# Reading a nanobody's interface with Hfq

The starting design is a 121-residue nanobody modelled against the RNA-binding protein Hfq from Microvirga. Its loops lie across a target helix, the edge of a strand and the C-terminal tail.

Target sequence: MSAQSPATIQDVFLKHLRDNKLDVTMFLVNGIKLQGQVRQFVDFTVLLVQGSGTQVVYKHAISAINPAEPI

Starting nanobody: QVQLQESGGGLVQAGGSLRLSCAASGRTSSISANGWFRQAPGTEREFVAAIFRRRGSPYYADSVKGRFTISIDKAKNTVYLQMNSLKPEDTAVYYCAAFTRSGGQLTVAYWGQGTQVTVSS

Computed backbone of the complex, before any changes:
């Protein structure tokens, strides 16, 4: 069963993380883990920021996102 | 182990309002967010709105933003969808949903049985 609206469940989750500026650990499919906050996201990418830098992460490369605080 | 029961659907004229309710029972402590989806005949089920239980943060599909309001009464374990300025395009079966986190992803774990909303012109 899939949602065909402009907003998907993943987008709802990403909006929540961005809007609440939650610190997250992002696990990539290749085993790398990243830490930061979701600053923005678009069709295929997420902009993850932490104090010293900014990373563009492709959505298809993300296996899991764990917020540091309860959502 | 969680049951969701919708109510409040019906027939309403365009421009009118309806309020849907979704009562949750069972083990609701694992639910991160509650929401509403809808399905018109011949279409796929589409997202309408969600609210995160802890923070109370609501999110809406673009097609309903500004017209619909989602809210939750945590004490009653009941989620509401206030639907104003209804259009014939809002005609659908509306399903209550409960979201959980599994494997670091947000997913729908529980669905209600649906309530029909029909908006006549």

Numbering runs sequentially along each chain, without an antibody scheme. Every structure and binding outcome here is computed rather than measured.

In CDR2, binder F52 and Y59 rest on the helix around target H16, while binder R54 and R55 reach the tail, target E69 to I71. CDR3 hydrogen-bonds along the strand, target S63 to N66, and sets binder F99 and L106 against target I9. CDR1 meets target I71, and framework residues cover the target's N-terminal end.

All mutations are in the binder. Each trial is compared with the template, the best design up to that point.

## The CDR2 and CDR3 loops

Trial 1. What does F52M + R54V, both in CDR2, do to the starting design?

Result: Predicted affinity falls steeply. In the template, binder F52 lies against target V12, H16 and I71, and binder R54 against target P70 and I71. The variant cannot be placed reliably, so its contacts are unknown. Flexible methionine may be a poor substitute for a flat ring, or valine may be too short.

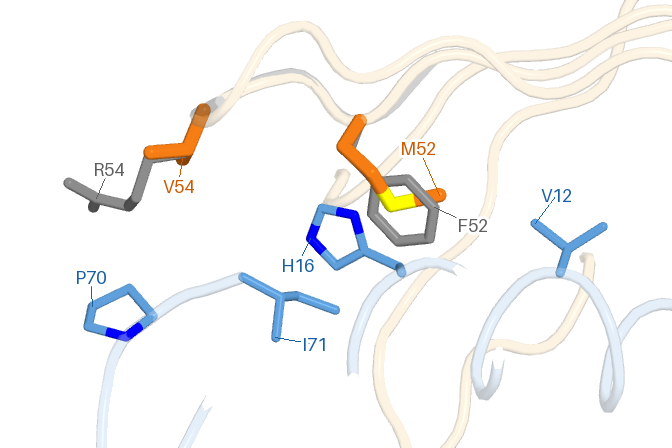
F52M + R54V laid onto the template's pose near target V12, H16, P70 and I71, with old side chains gray, new ones orange and target residues blue. Here and below, any dashes link polar atoms that lie close in one sampled model; only those that persist from model to model count as bonds in the text.

Trial 2. How does R54E + G104L, spanning CDR2 and CDR3, fare?

Result: It ranks far worse, and the model finds no dependable binding position. Glutamate reverses a charge near the tail, which carries the acidic target E69. Leucine adds bulk where binder G104 hydrogen-bonds, backbone to backbone, with target I65. Either could be responsible.

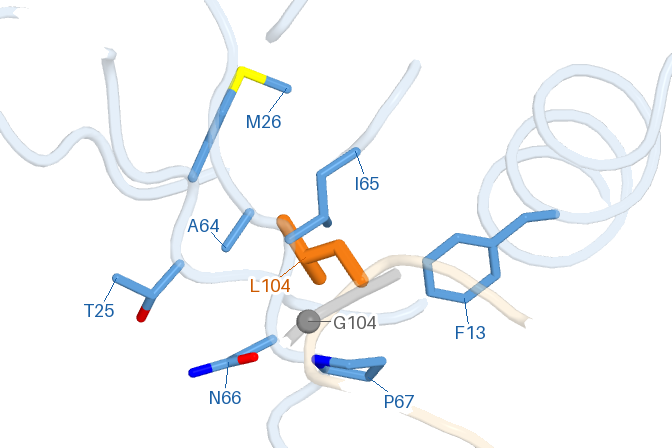
G104L laid onto the template's pose, beside target A64, I65 and N66.

Trial 3. What follows from P58T + G103A, again one mutation in each loop?

Result: The pair is predicted to improve binding and becomes the template. Binder position 58 makes no lasting contact as either residue, and position 103 only grazes target S63 and A64, before and after. Nearby, binder S57 gains a hydrogen bond to target N20. Removing proline may let CDR2 settle differently, though the mutations are not tested apart.

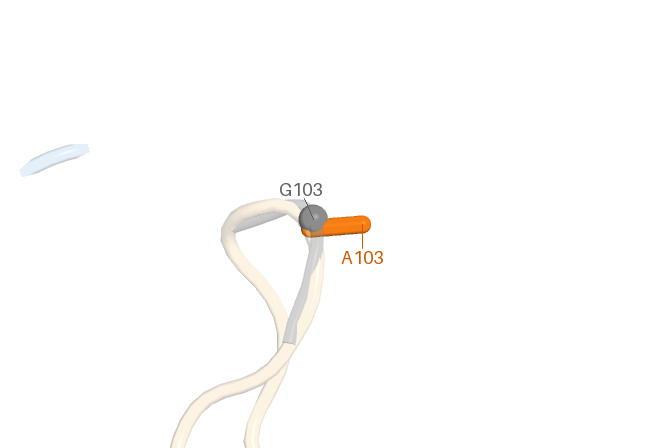
G103A, with no target residue near enough to be drawn.

Trial 4. Within CDR3, what is the effect of R101Y + T107E?

Result: Predicted affinity rises, and both mutations join the template. Binder Y101 keeps arginine's hydrogen bonds to target N66 and the I65 backbone, along with its contact with target I71. It also reaches target F13 and P67, a nonpolar patch that plausibly suits a ring better than a charged group. Binder position 107 only brushes target I9 in either form.

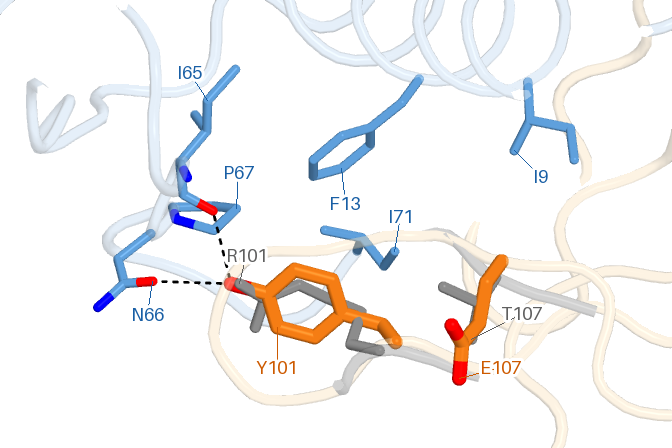
R101Y + T107E with target I9, F13, I65, N66, P67 and I71.

## Around the target's C-terminal tail

Trial 5. What happens with R54K + F99Y, two conservative substitutions?

Result: The combination is computed to be unfavorable. Binder K54 still meets target P70 but loses I71, suggesting that arginine's broad, flat end offers something beyond positive charge. Binder Y99 touches target I9 just as phenylalanine does, although its added hydroxyl could also carry a cost.

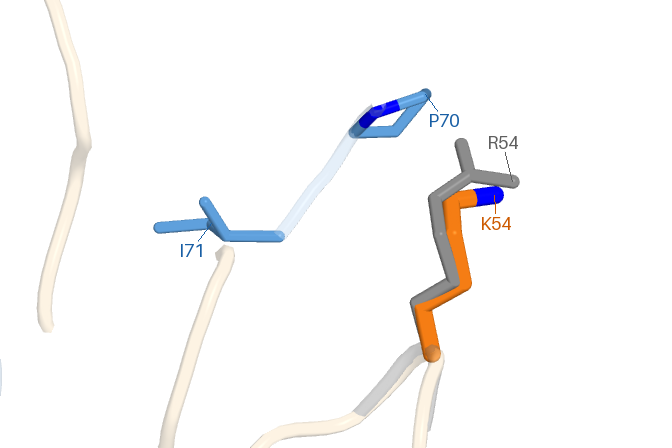
R54K beside target P70 and I71.

Trial 6. How does the template respond to R55P + Y101P?

Result: The predicted loss is large, and no trustworthy complex emerges. In the template, binder R55 lies along target H16, N20, L22 and I71, forms a salt bridge with E69 and hydrogen-bonds to the P70 backbone. Proline can supply neither that reach nor that charge. At binder position 101 it also removes the aromatic ring, and it may distort either loop.

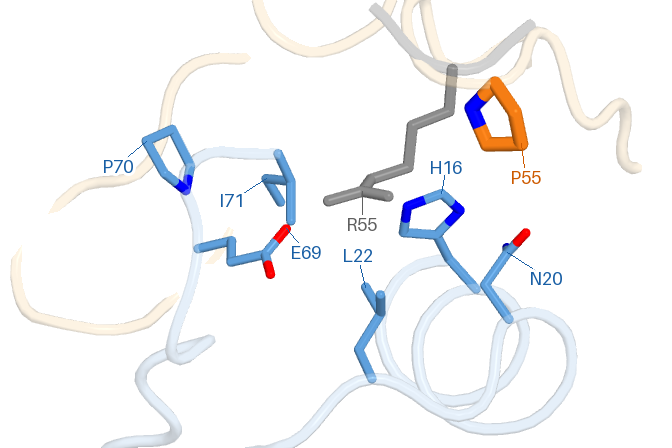
R55P with target H16, N20, L22, E69, P70 and I71.

Trial 7. What comes of F52L + R54Y in CDR2?

Result: This variant ranks far below the template, with its placement too uncertain to read. Leucine keeps binder position 52 nonpolar but may not span target V12, H16 and I71 as phenylalanine does. Tyrosine removes the charge beside target P70 and I71. As in trial 1, the two positions change together, so neither takes the blame alone.

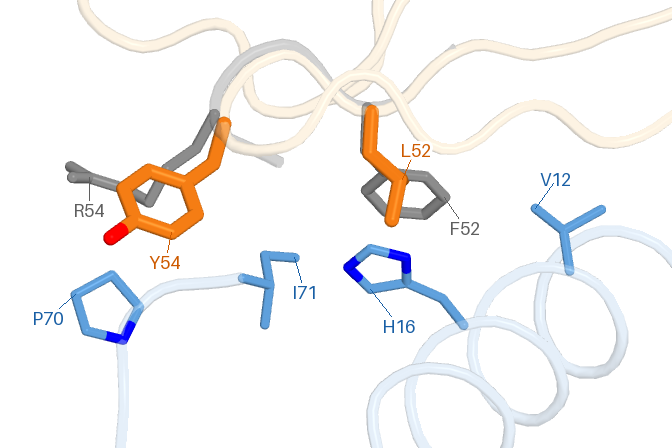
F52L + R54Y laid onto the template's pose near target V12, H16, P70 and I71.

Trial 8. Where does R55Y + G104S leave the design?

Result: Predicted affinity drops sharply. Binder Y55 preserves the contacts with target H16, N20, L22 and I71, but loses the salt bridge to E69 and the bond to the P70 backbone. Binder S104 trades its backbone pairing with target I65 for a hydrogen bond to N66, and binder Q105 lets go of target S63. Tail and strand both lose polar partners.

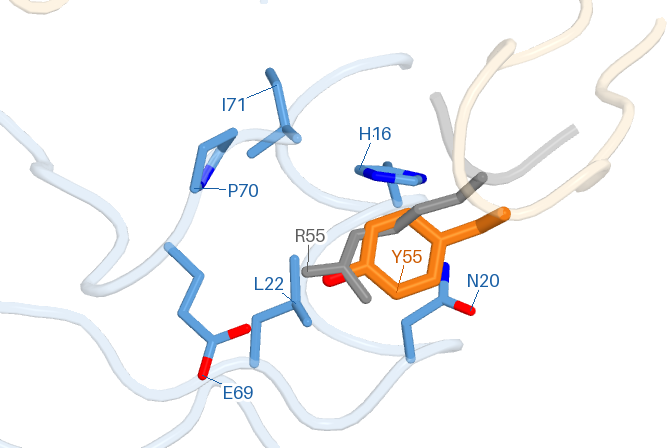
R55Y among target H16, N20, L22, E69, P70 and I71.

Trial 9. And with lysine in place of that serine, as R55Y + G104K?

Result: This too is predicted to impair binding severely. Binder Y55 behaves as before. Binder K104 leans on target A64 without pairing with I65, and the bond from binder Q105 to target S63 again disappears. Quite different side chains at 104 thus accompany the same strand disruption, but the shared R55Y could explain much of either loss.

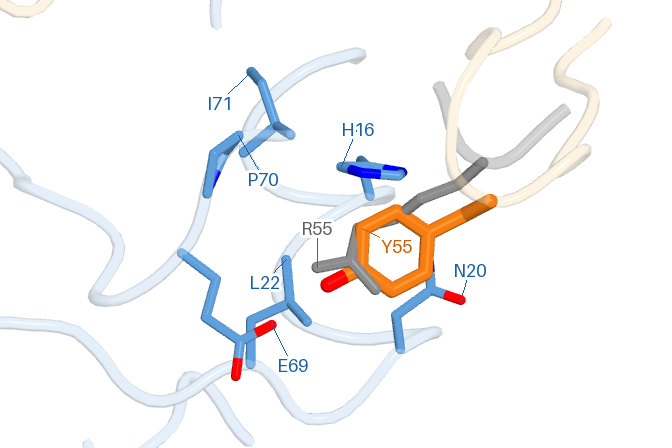
R55Y in this second pairing, with target H16, N20, E69 and P70.

## Along the target's strand and helix

Trial 10. What does Y101T + G104Y, moving a tyrosine along CDR3, bring?

Result: It brings a large predicted loss. Binder T101 makes no sustained contact, leaving the patch at target F13, P67 and I71, probably because it is too short. Binder R55 also loses target L22. Binder Y104 retains the backbone bond to target I65 and adds contact with A64 and N66, so a side chain here need not break the pairing.

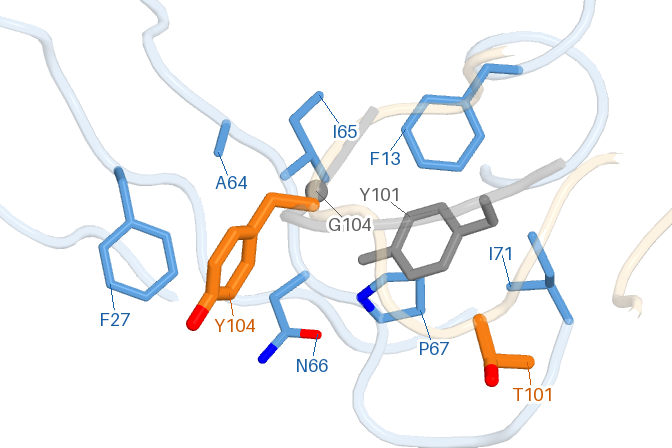
Y101T + G104Y with target F13, A64, I65, N66, P67 and I71.

Trial 11. How does S32L + S57Q, in CDR1 and CDR2, compare?

Result: It ranks worse. Binder L32 touches target I71, as serine does. Binder Q57 keeps the hydrogen bond to target N20 and adds contact with H16. However, binder R55 loses target H16 and L22, and binder F52 loses target I71. The larger side chains may be crowding their neighbors out of place.

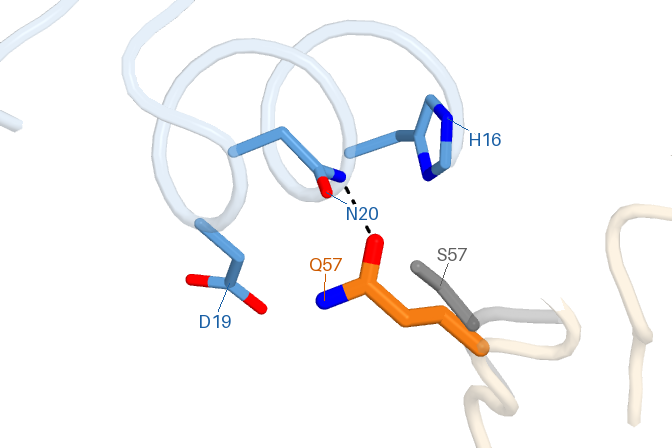
S57Q beside target H16, D19 and N20.

Trial 12. What is the consequence of G104D + L106N in CDR3?

Result: The pair is computed to be strongly unfavorable. Binder D104 leaves target I65, and binder N106 gives up leucine's nonpolar partners, target I9 and F13, for A64. A polar amide is probably a poor match for that hydrophobic surface. The nanobody reorients: its F37 and F52 pick up target I9 and F13, respectively, while its R54 and R55 lose target I71, and R55 its bond to target P70.

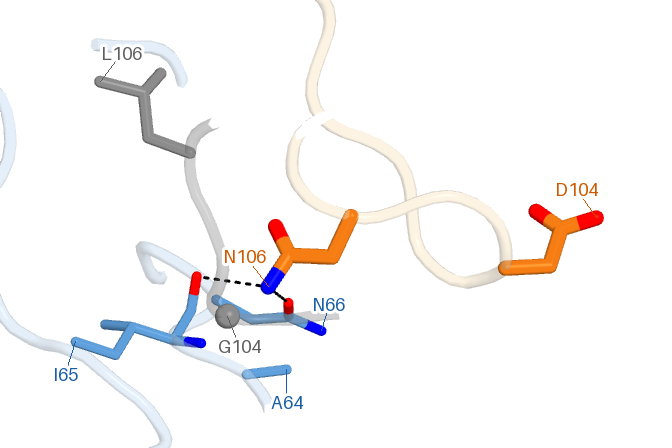
G104D + L106N near target A64, I65 and N66, with the old binder laid onto the new pose.

Trial 13. Back in CDR2, what does F52I + Y59K do?

Result: Predicted binding weakens greatly, and the model cannot settle on an arrangement. In the template, both binder rings meet target H16, with Y59 also hydrogen-bonding to it and lying against target K15. The mutations remove this aromatic cover, and binder K59 could be repelled by target K15.

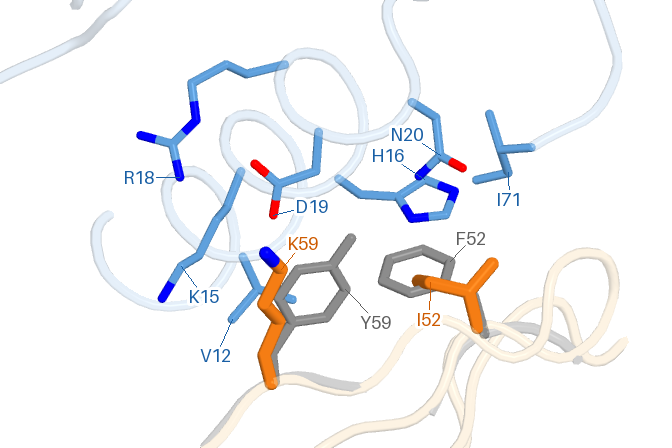
F52I + Y59K laid onto the template's pose near target V12, K15, H16 and I71.

Trial 14. How do the adjacent CDR3 mutations T100E + Y101I fare?

Result: Predicted affinity is essentially unchanged, and the template stays. Binder position 100 remains clear of the target. Binder I101 holds target F13 and I71 but loses P67 and the hydrogen bonds to I65 and N66, while binder R55 loses target L22 and I71. The contacts do not explain the even outcome, though it suggests that those hydrogen bonds are dispensable.

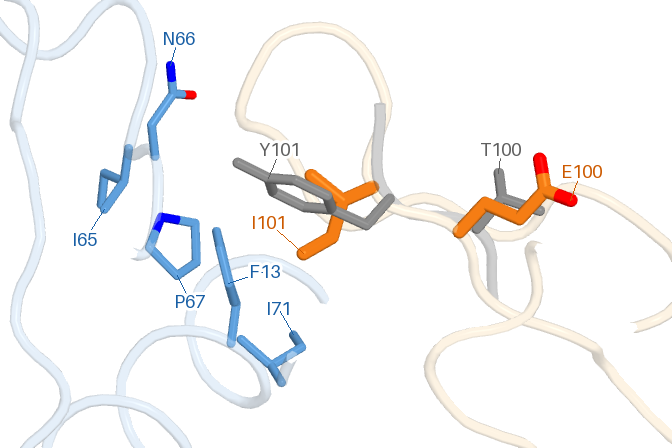
T100E + Y101I with target F13, I65, N66, P67 and I71.

Trial 15. What about Y101L + Q105R in the same loop?

Result: This is a predicted gain, and both mutations are carried forward. Binder L101 covers target F13, P67 and I71 without tyrosine's hydrogen bonds. Binder R105 bonds to the target S63 backbone, as glutamine does. Leucine may fit the nonpolar patch more comfortably, but no new contact accounts for the gain, and arginine may contribute.

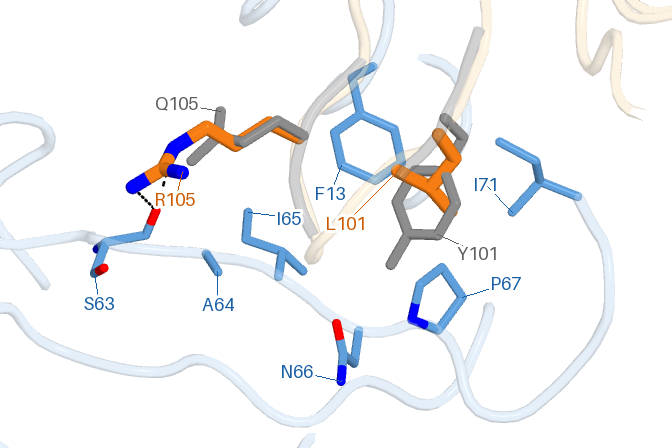
Y101L + Q105R with target F13, S63, P67 and I71.

## The CDR1 loop

Trial 16. What effect does S30R + S32V have?

Result: It ranks about level with the template, which is retained. Binder position 30 stays away from the target as either residue, and binder V32 touches target I71 as serine does. A more hydrophobic side chain here brings no evident benefit.

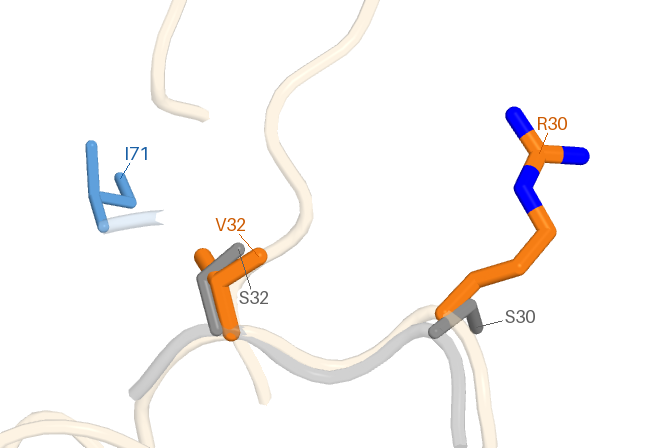
S30R + S32V near target I71.

Trial 17. And what of S29G + N34L, also in CDR1?

Result: Predicted binding holds steady, and neither mutation is adopted. Neither binder position engages the target consistently, before or after, which probably explains the indifference.

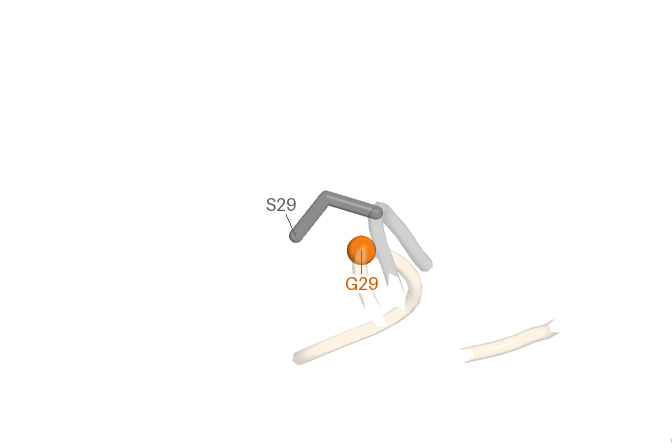
S29G, with no target residue within drawing range.

## The whole interface

The best design comes from trial 15 and differs from the start by P58T + R101L + G103A + Q105R + T107E. It ranks far better than the starting nanobody, and its interface is predicted with confidence.

Final nanobody: QVQLQESGGGLVQAGGSLRLSCAASGRTSSISANGWFRQAPGTEREFVAAIFRRRGSTYYADSVKGRFTISIDKAKNTVYLQMNSLKPEDTAVYYCAAFTLSAGRLEVAYWGQGTQVTVSS

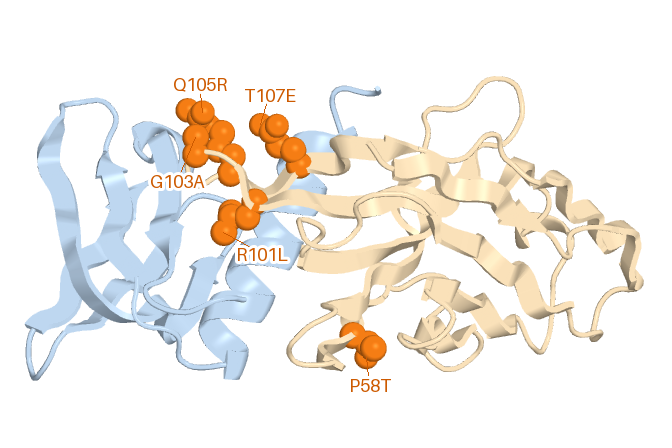
The final complex, with the target pale blue, the binder pale orange and side chains that differ from the start as orange spheres.

What does this target want from a binder? Every trial changes two residues, so the preferences at single positions are inferences.

On the helix, the predictions favor aromatic binder residues at 52 and 59 around target V12 and H16, and a small hydrogen-bonding serine at 57 for target N20. At the tail they favor arginine at binder 54 and 55, the latter pairing with target E69 and the P70 backbone.

In CDR3, they favor a sizeable hydrophobic residue at binder 101 to cover target F13, P67 and I71, with leucine in the best design. Binder F99 and L106 supply nonpolar partners for target I9, and L106 for F13 as well. Along the strand, binder G104 bonds to the backbone of target I65, and binder R105 to that of S63.

The predictions argue against removing the CDR2 rings or arginines, placing threonine or proline at binder 101, or making 106 polar. They also favor keeping glycine at 104, since every replacement tried belongs to a variant that ranks far worse.